Engineer: The target is thioredoxin from Bacillales: MQEYVELTELLTDIEGHPLSLLFIKTANCGVCDVTYVRTVELLKQYPQVKSMVASMEKMPNLSGEFLVFTAPAILLFMDGKEVFRQARFVSFDKLENVLKLTVDAT

The starting design is an 82-residue minibinder: GIEIKLKPKVLEGGKYSFVVEFEFYRNGEVIALANFFYKLNGEYRYRIDAEDDEAELYVRRLIEKLLEEAKEEFEKYIRELQ

Predicted starting complex, target first:
């Protein structure tokens, strides 16, 4: 995943891709690390998805922009519009189902 | 039973300035979150994140009470800004 530290660059790339996924993490979060690895593995099957990662500590304005208070969080965007999210309680079955639907819709 | 912990927090940047988080615990483990996000003008949104549909339904049945408590915390925050 490409890492972002500035919100403006992140928003530009979300709007610039037909399908994008934002992974939000925090420091010292073992569940974030496990979830990140599983997300990277899943996205190998969906190369058309622009994958992005941001840290709440490195980008403090993430929380107010995306309404995310807890990590890990996974947000999916179609044409710059949020269509799916999971925060804290990540189900990879639900994530993969949404990825299939969004890829098919493009 | 289920224990509920309330955590207000000031946000930096973005569209919203303040959040009130409710953490729902069963046997010491979090099973759901309800987050109320406020703009300085009092406009708000909320989100529920839960481990399953049963936990989500539990939170939704309490949403009006949670909103009242969240509004009290937001009003306290606004008064402290003045």
């Amino acid at each position: 995943m490409q890492e972002y530290v500035e919100l403006t660059e992140l928003l530009t790339d979300i709007e610039g891709h037909p399908l994008s996924l934002l992974f939000i993490k925090t420091a010292n979060c073992g569940v974030c690390d496990v979830t990140y690895v599983r997300t990277v593995e899943l996205l190998k099957q969906y190369p058309q998805v622009k994958s992005m990662v941001a840290s709440m500590e490195k980008m403090p304005n993430l929380s107010g922009e995306f309404l995310v208070f807890t990590a890990p969080a996974i947000l999916l965007f179609m044409d710059g519009k949020e269509v799916f999210r999971q925060a804290r309680f990540v189900s990879f079955d639900k994530l993969e189902n949404v990825l299939k639907l969004t890829v098919d819709a493009t | 039973g289920i224990e509920i912990k309330l955590k207000p927090k000031v946000l930096e940047g973005g569209k919203y300035s303040f959040v009130v988080e409710f953490e729902f615990y069963r046997n010491g483990e979090v099973i759901a979150l309800a987050n109320f996000f406020y703009k300085l003008n009092g406009e708000y949104r909320y989100r529920i994140d839960a481990e399953d549909d049963e936990a989500e339904l539990y939170v939704r049945r309490l949403i009006e009470k949670l909103l009242e408590e969240a509004k009290e915390e937001f009003e306290k925050y606004i008064r402290e800004l003045q």

Where do they meet?

Analyst: The site takes in the target's helical G64 and E65, its loop from L67 to T70, and a strand and loop from R85 to F89. The binder lays its strands across this surface, with a loop beside target G64. All structures and binding effects here are predictions, not measurements, and may be mistaken.

Engineer: In the first round, is L33Q neutral as far as binding goes?

Analyst: No, it's predicted to be detrimental, so the start remains the incumbent. L33, on the binder's third strand, rests against target T70 and R88. With glutamine there is no reliable bound arrangement, which suggests this spot needs a nonpolar side chain.

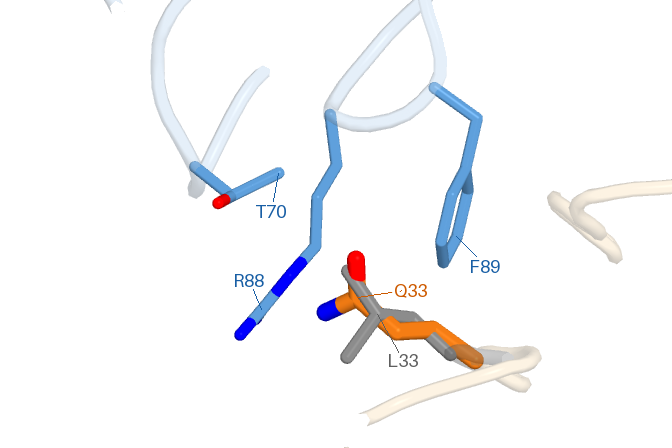
L33Q, with the old side chain in gray, the new one in orange and target T70, R88 and F89 in blue. Dashes in these pictures mark polar contacts in a single prediction; the description keeps to bonds found in a majority of the models.

Engineer: How does binding shift, if at all, with R47F?

Analyst: Predicted binding shifts upward, making this the incumbent. On the binder's fourth strand, arginine puts a positive charge beside target R85. Phenylalanine keeps that contact, presumably without the repulsion, and reaches target L67 too. Elsewhere, binder L11 and F37 pick up target S63 and V68 respectively, and binder E21 gains a hydrogen bond to target T70.

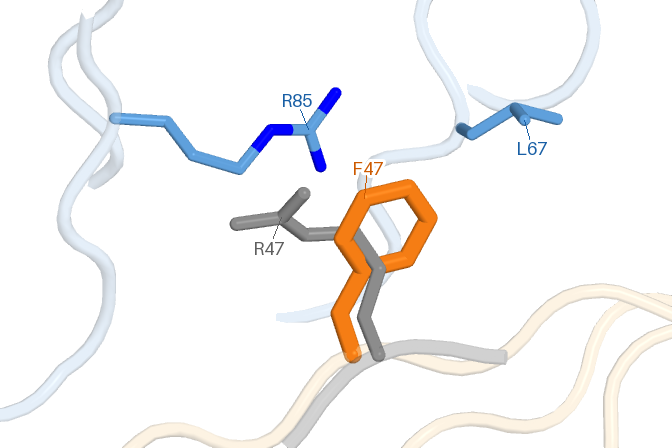
R47F beside target L67 and R85.

Engineer: Does G14R tend to improve or spoil binding?

Analyst: It's predicted to spoil it badly. The binder's loop glycine only grazes target G64 and E65, and the arginine variant has no dependable placement. The loop may need glycine's small size or unusual backbone freedom.

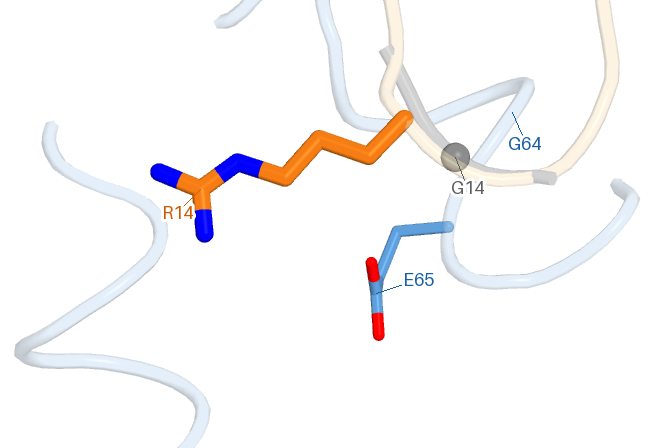
G14R near target G64 and E65.

Engineer: Is L81K a neutral change?

Analyst: Yes, about neutral in the predictions, and it isn't carried forward. Neither side chain at this position on the binder's helix keeps a consistent contact with the target.

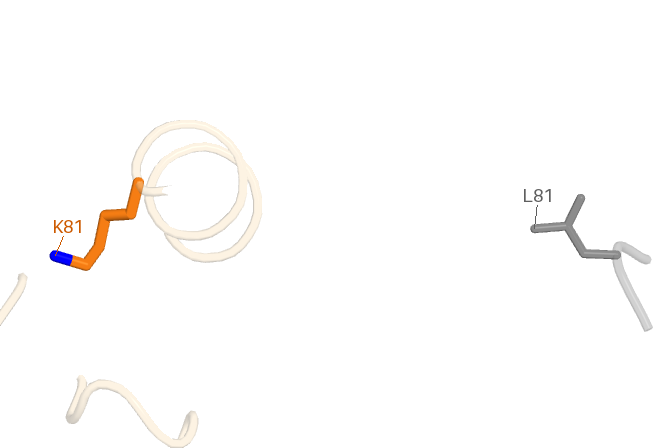
L81K, with the old binder laid onto the new pose and no target residue near enough to draw.

Engineer: Can you tell me how binding shifts with L11G?

Analyst: Sharply downward, by prediction. In the incumbent, this loop leucine lies against target S63, and without it no convincing complex emerges. Glycine removes the packing surface and probably loosens the loop as well.

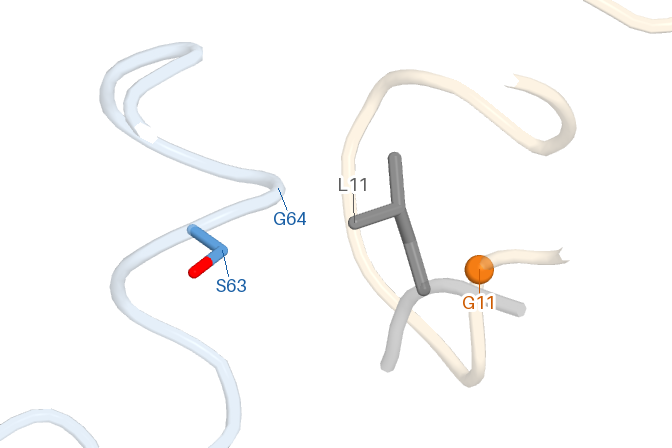
L11G laid onto the earlier design's pose, with target S63 and G64.

Engineer: Would F47Y improve binding or spoil it?

Analyst: It's expected to improve it, and the variant becomes the incumbent. Tyrosine touches target L67 and R85 just as phenylalanine does, so the contacts don't explain the gain. Possibly a ring with a polar hydroxyl better suits the border between a leucine and a charged arginine.

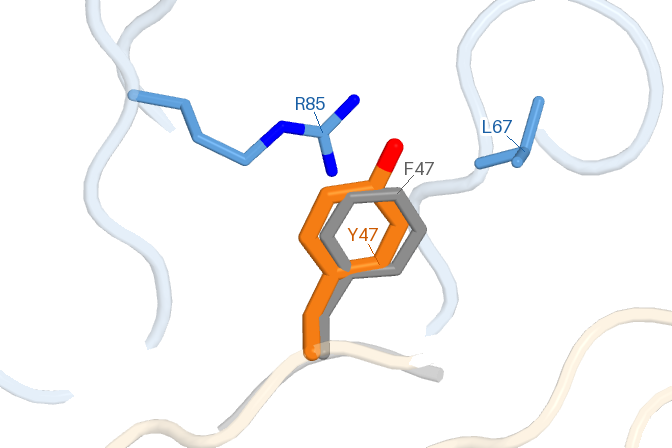
F47Y with target L67 and R85.

Engineer: Is L33F neutral for binding?

Analyst: No, it's computed to be beneficial, and joins Y47 in the incumbent. The ring retains leucine's contacts with target T70 and R88 and extends to target F89, while binder N35 gains a hydrogen bond to target T70. A broader nonpolar face seems to cover this patch better.

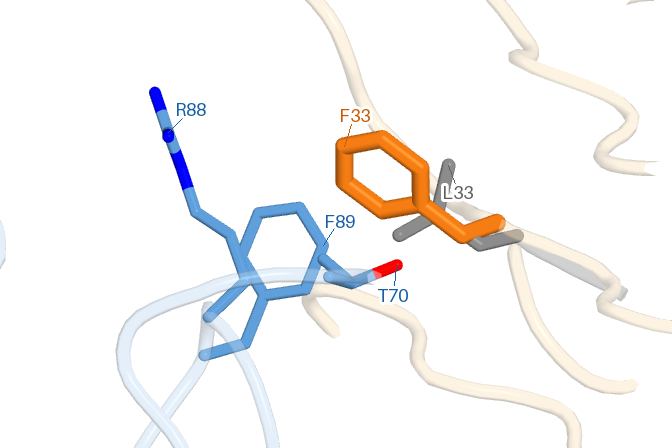
L33F with target T70, R88 and F89.

Engineer: Which way, if either, does F37M move binding?

Analyst: Far downward in the predictions. F37, on the binder's third strand, nestles against target L67, V68 and F69, whereas methionine leaves the binding mode uncertain. Both are hydrophobic, so the ring's flat, rigid shape is probably what matters.

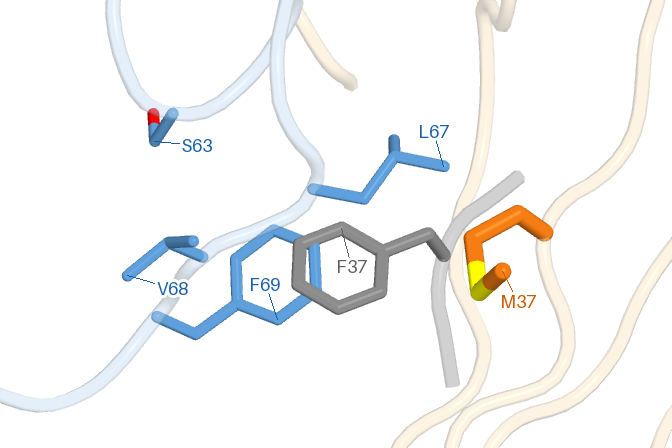
F37M with target S63, L67, V68 and F69.

Engineer: Does K9E help or harm binding?

Analyst: It's predicted to do neither, so lysine stays. Either residue on the binder's first strand leans on target F69. That contact likely uses the side chain's carbon stem, with the charge at its tip mattering little.

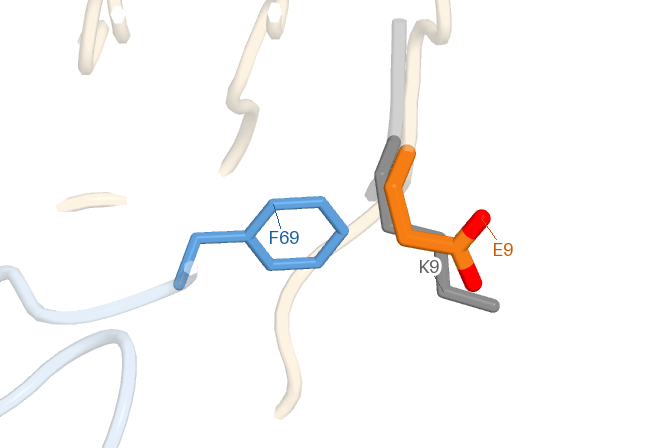
K9E beside target F69.

Engineer: As far as binding goes, is E21Q neutral?

Analyst: Yes, roughly neutral as modelled, and the incumbent stands. On the binder's second strand, glutamine preserves both the packing against target F69 and the hydrogen bond to target T70, so the charge appears dispensable. Binder L11 also meets target F69, without evident benefit.

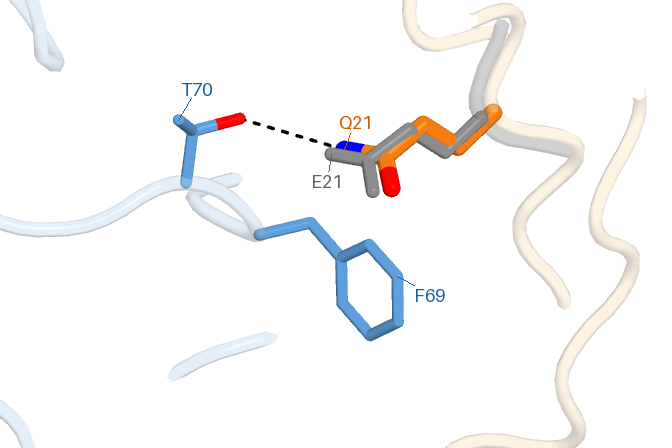
E21Q with target F69 and T70.

Engineer: What shift, if any, comes with F33Y?

Analyst: A downward one in predicted binding, so phenylalanine stays. Tyrosine still sits against target T70, R88 and F89, leaving the loss unexplained by contacts. Its hydroxyl may be partly buried without a good partner, in contrast to the same addition at binder position 47.

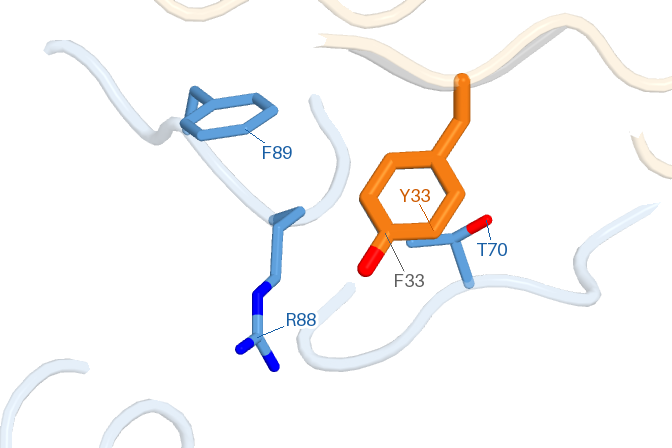
F33Y with target T70, R88 and F89.

Engineer: Does Y47R tend to improve or spoil things?

Analyst: It spoils predicted binding severely. Restoring arginine gives up target L67 and again sets like charges together at target R85. Binder K15 also loses its packing against target E65, and binder D49 its hydrogen bond to the backbone of target A87. A new contact between binder L11 and target F69 doesn't make up for it.

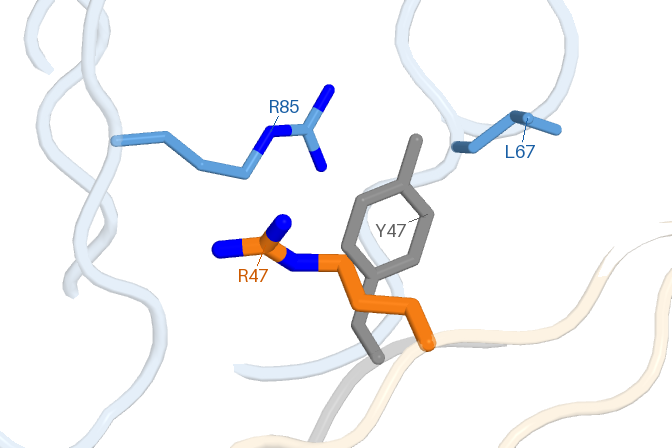
Y47R beside target L67 and R85.

Engineer: Is G14H a neutral edit?

Analyst: No, it's predicted to be highly detrimental. The incumbent's glycine just brushes target N61, G64 and E65, and the histidine variant can't be placed reliably. Since arginine fares similarly, crowding or backbone strain is a likelier cause than charge.

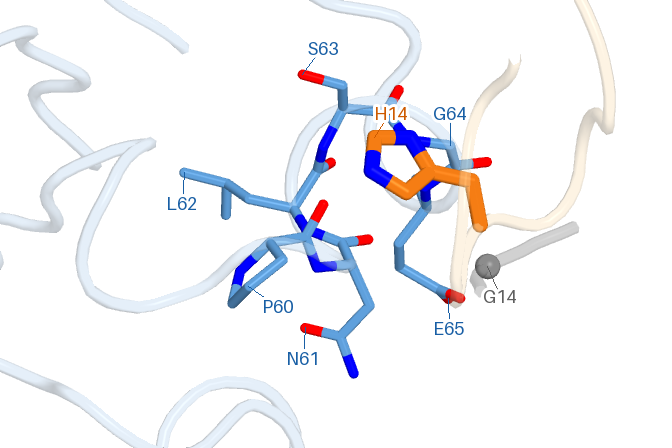
G14H laid onto the earlier design's pose, with target P60 through E65.

Engineer: How does binding shift with I31A, if it does?

Analyst: It hardly shifts in the predictions, and isoleucine is kept. Both residues, on the binder's third strand, only skim target F89, so the extra bulk apparently contributes little.

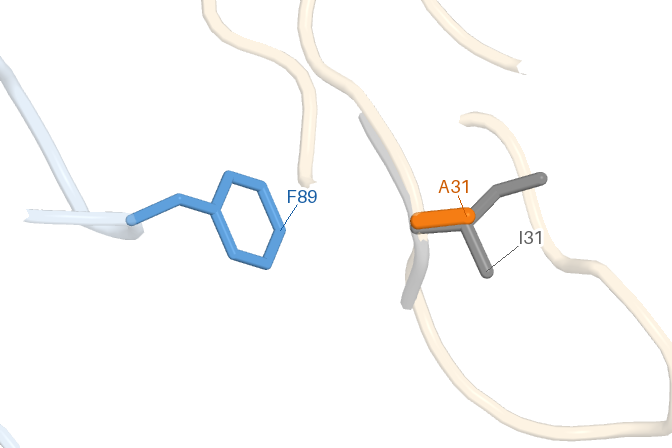
I31A near target F89.

Engineer: Is A50I likely to improve binding or spoil it?

Analyst: It's predicted to spoil it by a wide margin. This position on the binder's fourth strand scarcely reaches target F89 with either residue, but neighboring binder D49 loses its hydrogen bond to the backbone of target A87. The branched side chain may disturb how the strand sits.

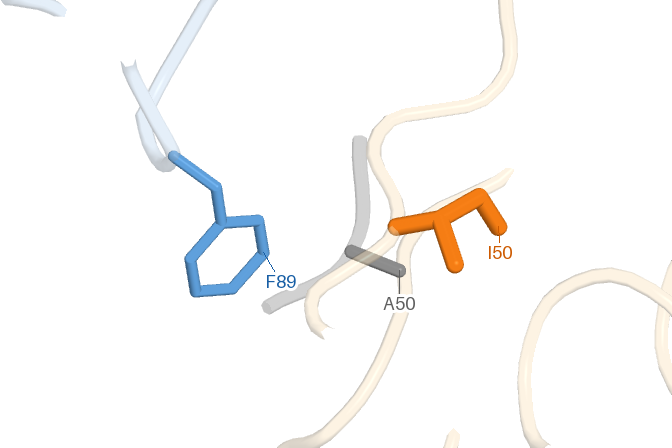
A50I near target F89.

Engineer: Would L11N be neutral?

Analyst: No, the computed effect is strongly detrimental. Leucine rests on target S63, while asparagine yields no trustworthy complex. Taken with the glycine round, this suggests the binder's loop needs nonpolar bulk here, which a polar residue of similar size can't supply.

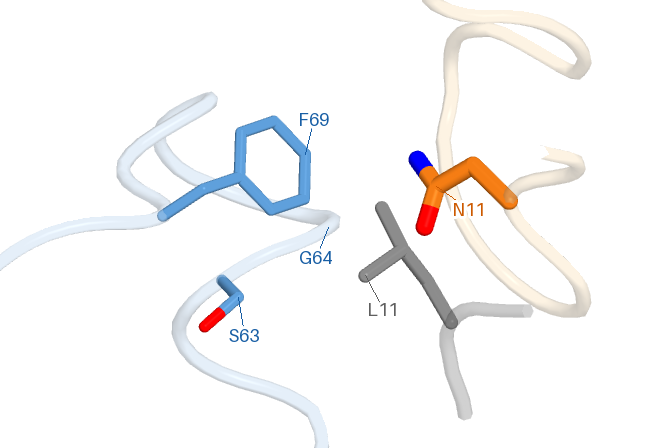
L11N with target S63, G64 and F69.

Engineer: Does binding shift with E12K?

Analyst: It's predicted to fall steeply. The binder's loop glutamate lies against target P60, but lysine makes only glancing contact with target P60 and N61, and binder K15 stops packing against target E65. Reversing the charge so near K15 may rearrange the loop.

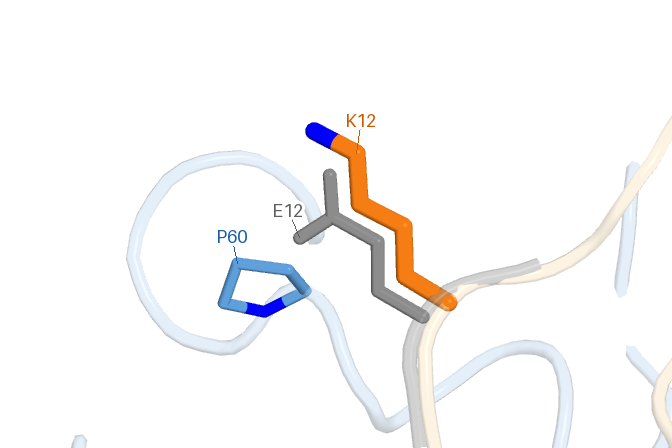
E12K beside target P60.

Engineer: Does A32M tend to improve or spoil binding?

Analyst: It's expected to spoil it greatly. Alanine and methionine alike, on the binder's third strand, are at the fringe of target F89. However, binder E21 and N35 lose their hydrogen bonds to target T70, and binder D49 switches from the backbone of target A87 to T70. The added bulk seems to alter how the sheet is seated.

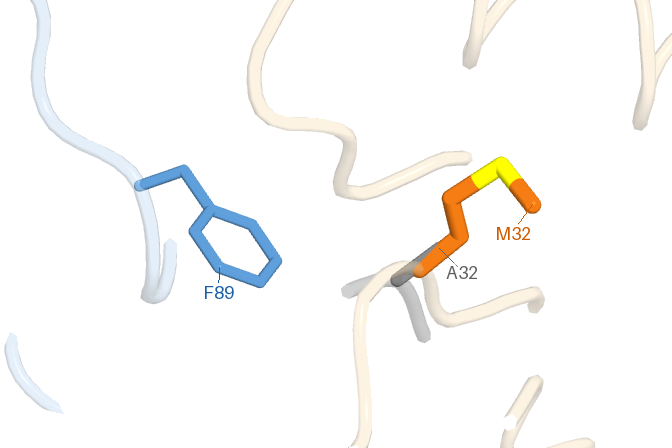
A32M near target F89.

Engineer: Which design comes out best overall?

Analyst: The one carrying L33F/R47Y. Its predicted binding is far better than the start's, and its interface is modelled with confidence: GIEIKLKPKVLEGGKYSFVVEFEFYRNGEVIAFANFFYKLNGEYRYYIDAEDDEAELYVRRLIEKLLEEAKEEFEKYIRELQ

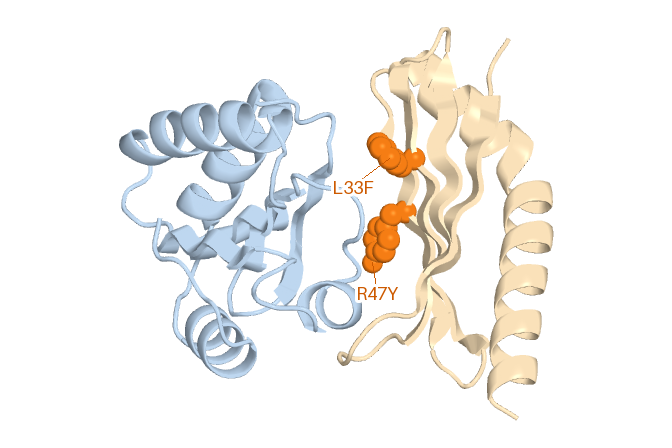
The whole final complex, with the target in pale blue, the binder in pale orange and the L33F/R47Y side chains as orange spheres.

Engineer: So what does this target want from a binder?

Analyst: The predictions favor aromatic rings on the binder's sheet: F37 against target L67, V68 and F69, F33 against target T70, R88 and F89, and Y47 against target L67 and R85. Tyrosine is preferred at 47, phenylalanine at 33. Around them, binder E21 and N35 hydrogen-bond to target T70, and binder D49 to the backbone of target A87.

In the binder's loop, they favor nonpolar L11, acidic E12 and tiny G14. Alongside these, binder K15 and Y16 make backbone hydrogen bonds with target G64, and K15 forms a salt bridge with target E65.

They disfavor positive charge at binder positions 12 and 47, polar groups at 11 and 33, methionine in place of the ring at 37, and added bulk at 14, 32 and 50, even though those small residues hardly meet the target. Binder positions 9, 21, 31 and 81 look more tolerant, at least of the edits tried.